Biochemist: This site on the PRC barrel domain of Clostridium novyi ribosome maturation factor RimM mixes greasy side chains with acidic groups and polar loops. How does a minibinder cover the grease without stranding polar groups away from water?

The target is EDCYYEADIVGCTVYDENEKQLGNIDEIIHTGSNDVYWIKGPNELLIPAIKSVIVDIDVNNKKIIIKPLEVW

The starting binder is MLIEELFKLAEKLPKKFRKDFYKIYKKYKGDKKKFLKYVKALLVVAFYFYKKDPSLSNELKEMFKKLGVKIIIN

The predicted pose of the binder on its target:
Amino acid sequence: EDCYYEADIVGCTVYDENEKQLGNIDEIIHTGSNDVYWIKGPNELLIPAIKSVIVDIDVNNKKIIIKPLEVW
Amino acid sequence: MLIEELFKLAEKLPKKFRKDFYKIYKKYKGDKKKFLKYVKALLVVAFYFYKKDPSLSNELKEMFKKLGVKIIIN
Repeated sequence: EDCYYEADIVGCTVYDENEKQLGNIDEIIHTGSNDVYWIKGPNELLIPAIKSVIVDIDVNNKKIIIKPLEVW
Repeated sequence: MLIEELFKLAEKLPKKFRKDFYKIYKKYKGDKKKFLKYVKALLVVAFYFYKKDPSLSNELKEMFKKLGVKIIIN
């Protein structure tokens, strides 16, 4: 149901739920367990492509919203 | 050595992640950049699932500092 081509995901702009822009998807890394989005921005971020983390993917607007993770 | 530290960390991971680590090592051991890229990704997934286990999460956070990995947690 939530099946996306890699080309649809690469290049998307990533925001958190507070509308903070985090960067753009540069690559999808396949680890065997789960895919990881490699995000280029002010900092390079690695975000697991897991339903509890990914709030929304809008391929038409090249926009991905993720859930903020807890600070350690 | 960083590689040695990564193997020690991998031995503490659940079997699924440990198997994936060794597959990454065997596939990319001749390419340090790719090896580290895939290992970083694997460890991020492990951290997300085990962040509530302080013995494992603390070691992962220390390794992230050595690898230059930044994780947004809020």

Structural biologist: We can weigh each variant against the best design so far, the template. All structures and binding outcomes here are computed predictions, not measurements.

Biochemist: In the binder's terminal loop, K70 rests against target N43 and I72 grazes target L69. What happens to binding with K70→N and I72→L?

Structural biologist: It is predicted to improve, and this becomes the template. N70 touches target L45 and hydrogen-bonds to the E44 backbone, while L72 meets target I66 and P68. Their main chains bond to those of target L46 and L69, respectively. The pair probably anchors the loop, though neither mutation can be credited alone.

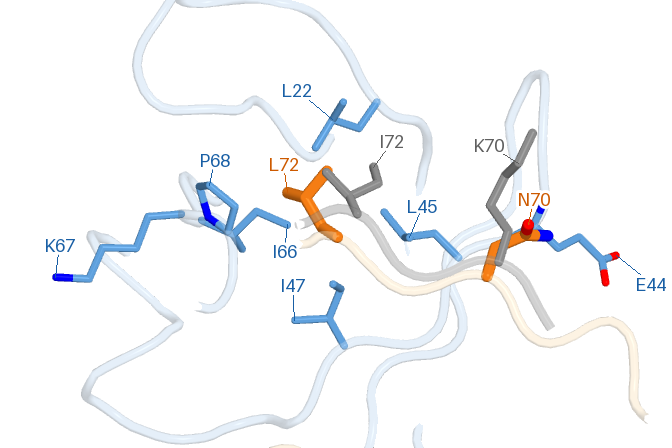
K70→N and I72→L near target E44, L45, I66 and P68, with old side chains gray, new ones orange and target residues blue. These views use one predicted model apiece and draw its polar contacts as dashes; the discussion ignores those that don't recur across predictions.

Biochemist: In binder helix 3, K37 forms a salt bridge with target E27 and lies against I29 and W38; A41 touches target I29 and V36. Is the K37→F, A41→Y variant a stronger binder?

Structural biologist: No, it is predicted to be far weaker, with no reliable docking arrangement. Losing the charge pair or crowding the alanine's space could be responsible.

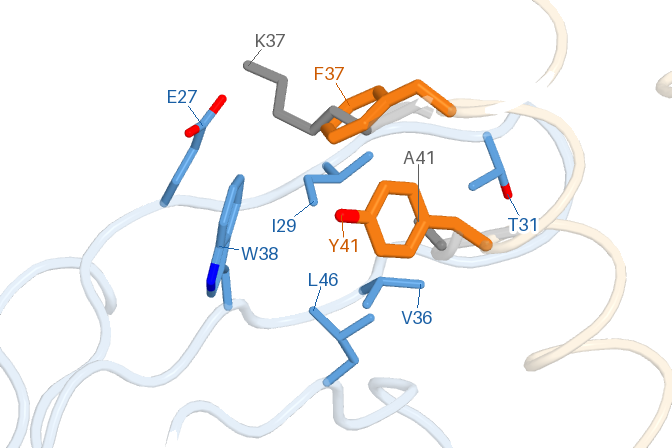
K37→F and A41→Y with target E27, I29, V36 and W38.

Biochemist: Binder D20, in helix 2, skims target T31, G32 and S33, while loop residue I73 contacts target L69 and V71. True or false: D20→W with I73→V weakens binding.

Structural biologist: True, in the predictions. W20 leans on target T31, and V73 keeps only target V71. The large ring may not compensate for reduced loop packing.

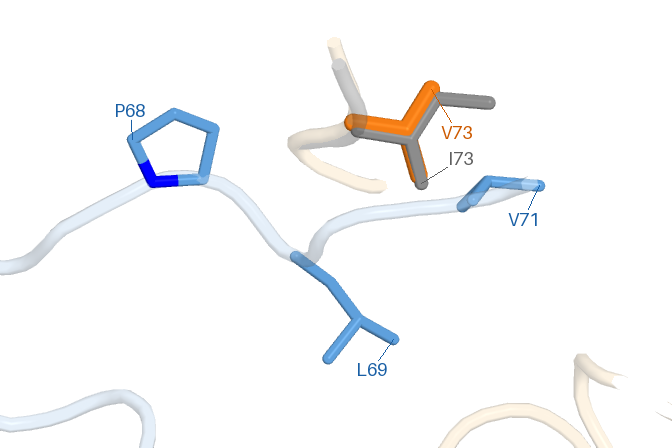
I73→V beside target P68, L69 and V71.

Biochemist: Take that same I73 and the salt-bridging K37. Is K37→N with I73→Y beneficial, detrimental or neutral?

Structural biologist: Detrimental, as modelled. N37 retains only target W38, and Y73 only target V71. Asparagine is short and uncharged, so the missing salt bridge is a plausible cost.

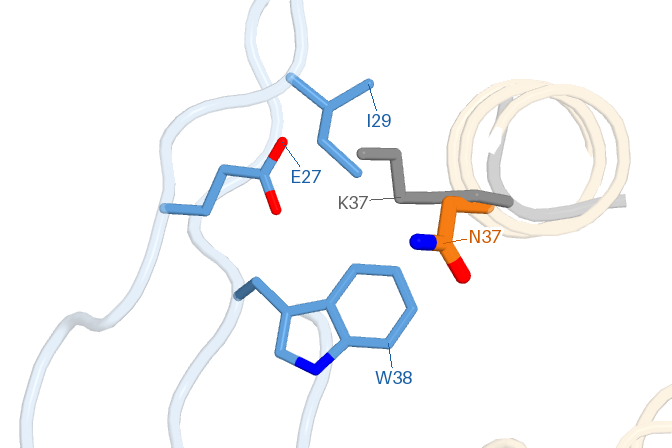
K37→N beside target E27, I29 and W38.

Biochemist: V45, in binder helix 3, sits against target N34. If the template acquires V45→H, plus I73→Y beside target L69 and V71, which way does binding move?

Structural biologist: Sharply downward, the prediction says. Yet H45 adds a hydrogen bond to target N34, and Y73 keeps both neighbours. The contacts don't explain the drop.

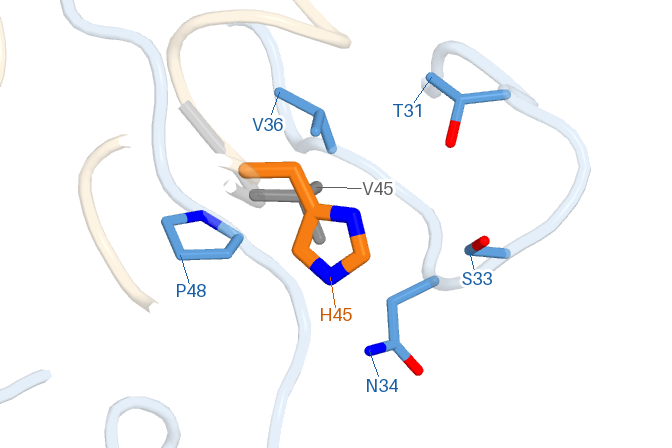
V45→H near target T31, N34, V36 and P48.

Biochemist: In the binder's loops, K52 touches target W72, while N74 touches target P68 and shares a backbone hydrogen bond with L69. What do K52→Y and N74→Q do?

Structural biologist: Predicted binding stays about level, so the template stands. Those contacts persist, and Y52 adds a hydrogen bond to the target's E70 backbone. That bond may merely replace one with water.

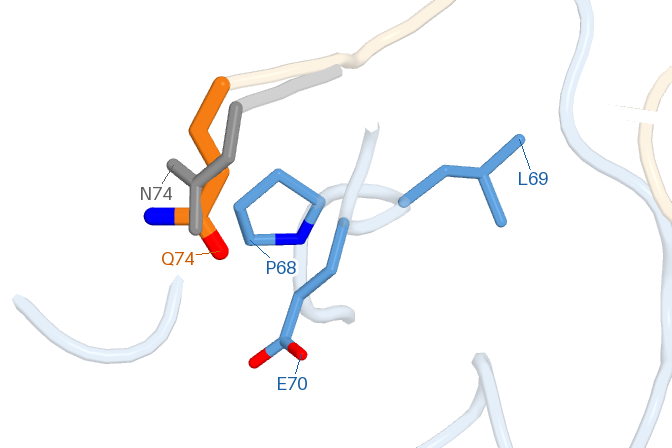
N74→Q beside target P68, L69 and E70.

Biochemist: Binder D20 only brushes the target loop from T31 to S33. Does D20→L alone make a stronger binder?

Structural biologist: Yes, it is predicted to, and it becomes the template. L20 settles against target G32 and S33. Leucine can probably cover this loop without the cost of stripping water from a carboxylate.

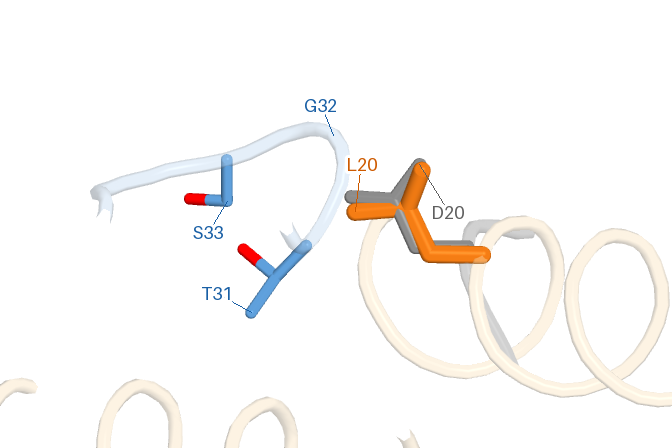
D20→L beside target T31, G32 and S33.

Biochemist: Now binder L20 covers target G32 and S33, and K37 meets target E27 and I29. True or false: L20→H with K37→Y weakens binding.

Structural biologist: True, and the computed loss is large. H20 hydrogen-bonds to the target's G32 backbone and Y37 to target E27, while binder N70 loses target L45. A neutral hydrogen bond may be a poor substitute for the salt bridge, though the histidine could contribute too.

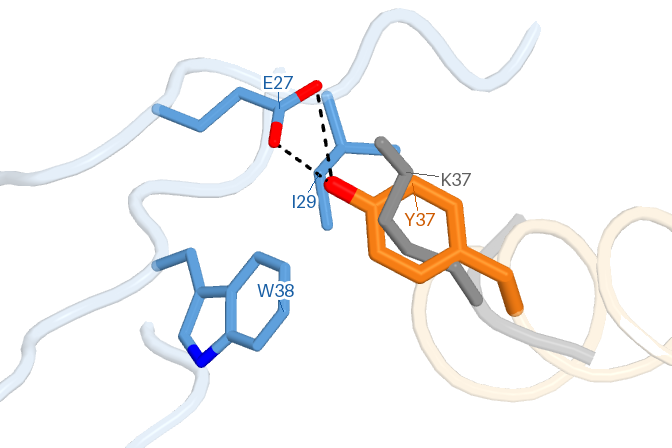
K37→Y beside target E27, I29 and W38.

Biochemist: Binder K61, in helix 4, hardly reaches target V71. How would you label K61→L together with L20→N, at the contact with target G32 and S33?

Structural biologist: Neutral by prediction, so neither is kept. N20 hydrogen-bonds to the target's G32 backbone, binder L42 gains target T31, and L61 has no lasting partner. A small neutral amide may serve about as well as leucine here.

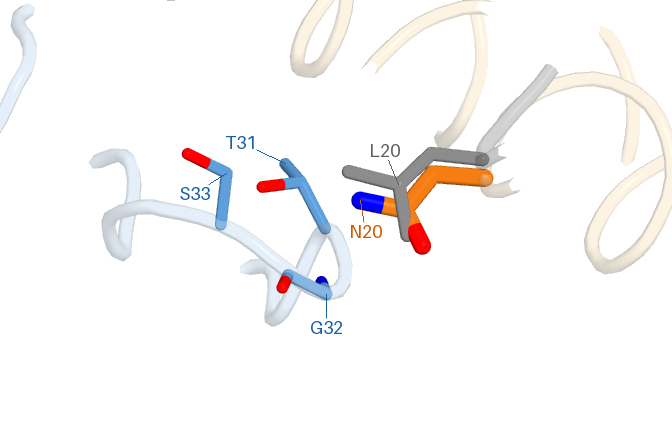
L20→N beside target T31, G32 and S33.

Biochemist: Suppose the template gains A41→Q, facing target I29 and V36, and I73→K, facing target L69 and V71. Where does binding go?

Structural biologist: Far downward in the model, and the binder docks differently. Q41 now meets target L46 and W72, while K73 forms a salt bridge with target E70. Glutamine may not fit where alanine sits.

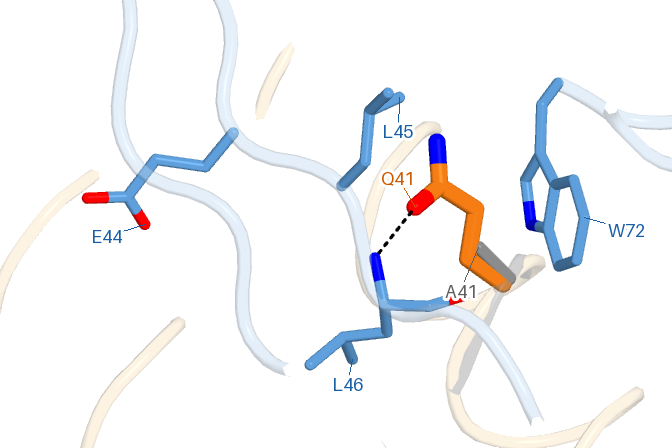
A41→Q near target L46 and W72, with the old binder overlaid on the new pose.

Biochemist: Binder loop residue K51 lies against target E70. What happens with K51→R plus K61→L, at the marginal contact with target V71?

Structural biologist: Binding is expected to improve, and both mutations enter the template. R51 contacts target L69 and hydrogen-bonds to the E70 backbone, although binder I73 loses target L69. L61 again makes no steady contact. Arginine's broad, hydrogen-donating tip is a plausible explanation, but no variant isolates it.

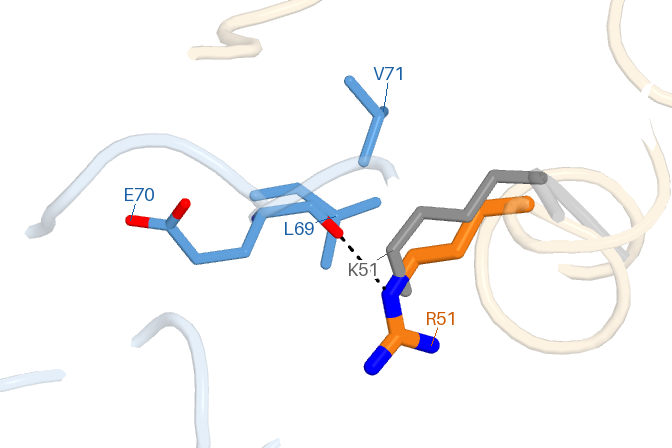
K51→R beside target L69, E70 and V71.

Biochemist: Binder V45 still touches target N34, and loop residue I71 grazes target L45 and L46. Is the V45→K, I71→Q variant stronger?

Structural biologist: No, it is modelled as much weaker. Q71 remains peripheral, while K45 hydrogen-bonds to target T31 and N34. Meanwhile binder K16, L20 and F49 lose target S33, G32 and N34, respectively. The long lysine may disturb the fit around that whole loop.

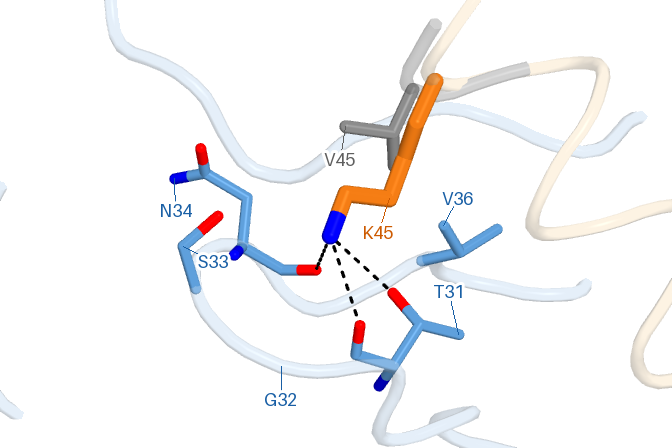
V45→K near target T31, G32, S33, N34 and V36.

Biochemist: Binder P54, in helix 4, rests on target W72, and A41 on target I29 and V36. True or false: A41→L with P54→M weakens binding.

Structural biologist: True, predicted binding falls steeply, and no dependable pose emerges. All three larger replacements for A41 accompany a changed or uncertain pose. That suggests a size limit, although each comes with another mutation.

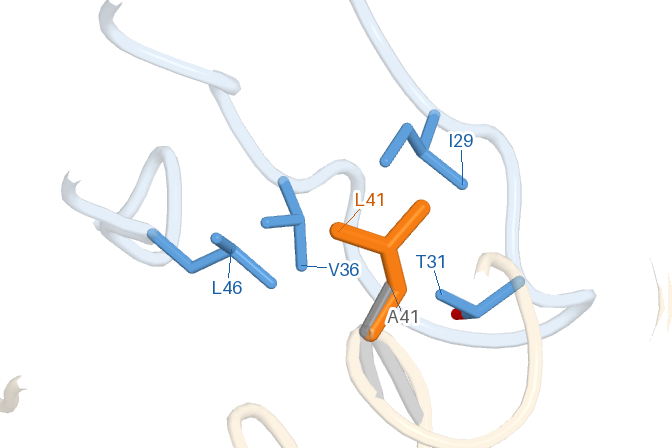
A41→L near target I29, T31, V36 and L46, with the variant overlaid on the earlier design's pose.

Biochemist: V44, in binder helix 3, contacts target L46 and P48, while R51 holds target L69 and E70. Which label suits V44→M with R51→E?

Structural biologist: Strongly detrimental, by prediction. M44 keeps both partners, but E51 loses the bond to the target's E70 backbone, and binder F47 and K52 lose target V71 and W72. Glutamate cannot donate that bond and may repel target E70; methionine's length could also matter.

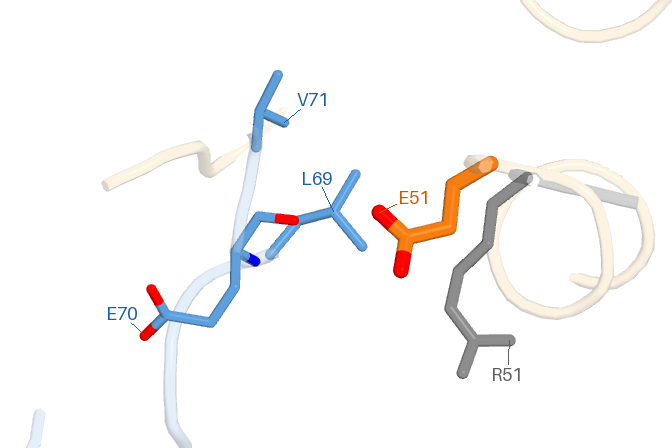
R51→E beside target L69, E70 and V71.

Biochemist: Y48, in binder helix 3, touches target I50 and L69 and hydrogen-bonds to S52. With Y48→I, plus P54→F against target W72, which way would binding move?

Structural biologist: It is expected to stay roughly flat, leaving the template unchanged. I48 meets target P48 and I50, and F54 keeps target W72. The tyrosine's hydrogen bond seems dispensable, at least in this pairing.

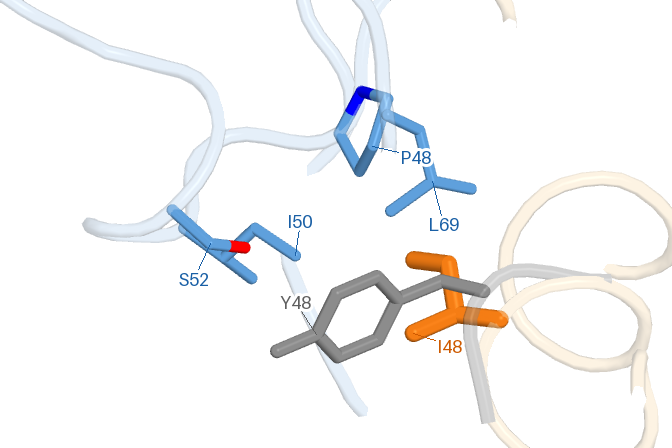
Y48→I near target P48, I50, S52 and L69.

Biochemist: F47, in binder helix 3, covers target L69 and V71, near R51's bond to target E70. What follows from F47→N and R51→M?

Structural biologist: Computed binding deteriorates. N47 scarcely reaches target L69, and M51 trades arginine's contacts for a backbone hydrogen bond to target W72. Both mutations may loosen the hold on the target's tail.

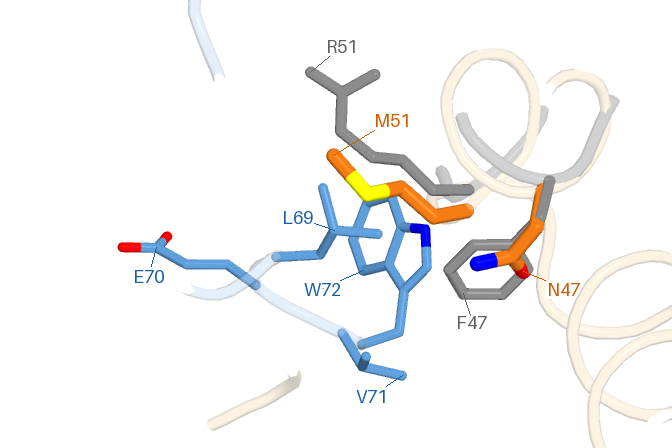
F47→N and R51→M near target L69, E70, V71 and W72.

Biochemist: Binder K37 meets target E27, I29 and W38, and its helix neighbour Y38 touches target I29. Is the K37→F, Y38→L variant stronger?

Structural biologist: No, the prediction is far weaker. F37 keeps all three neighbours but cannot form the salt bridge, and L38 only skims target I29 and H30. Packing alone apparently does not replace the charge, though losing the tyrosine may also hurt.

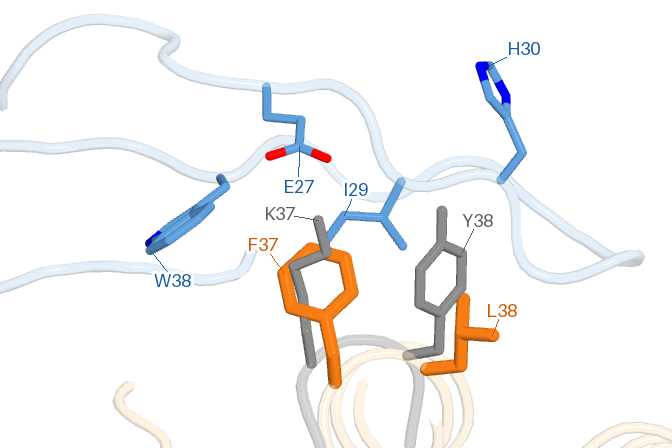
K37→F and Y38→L near target E27, I29, H30 and W38.

Biochemist: Which design comes out best overall?

Structural biologist: The template carrying D20→L, K51→R, K61→L, K70→N and I72→L. It is predicted to bind far better than the start, with a confidently modelled interface.

Its sequence is MLIEELFKLAEKLPKKFRKLFYKIYKKYKGDKKKFLKYVKALLVVAFYFYRKDPSLSNELLEMFKKLGVNILIN

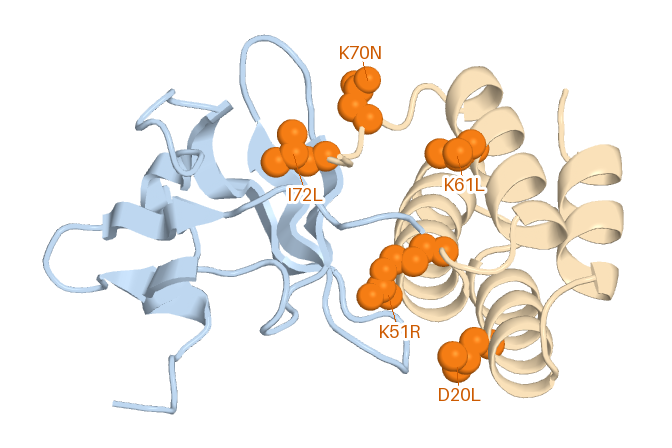
The whole final complex, with the target pale blue, the binder pale orange and side chains that differ from the start as orange spheres.

Biochemist: So what does this target want from a binder?

Structural biologist: Along binder helix 3, the predictions favor lysine at 37 to pair with target E27, a tiny residue at 41 against target I29 and V36, compact valines at 44 and 45, and aromatics at 38 and 47. Position 48 appears more tolerant. At 20, they prefer leucine to aspartate against target G32, with asparagine a possible alternative.

They also favor a hydrogen-bond donor such as arginine at 51 for the target's E70 backbone, and a terminal loop with N70 and L72 that bonds main chain to main chain with target L46 and L69. Most of these preferences are inferred from paired mutations. On that evidence, the predictions argue against removing the charge at 37, enlarging 41, putting large polar groups at 45 or placing an acid at 51.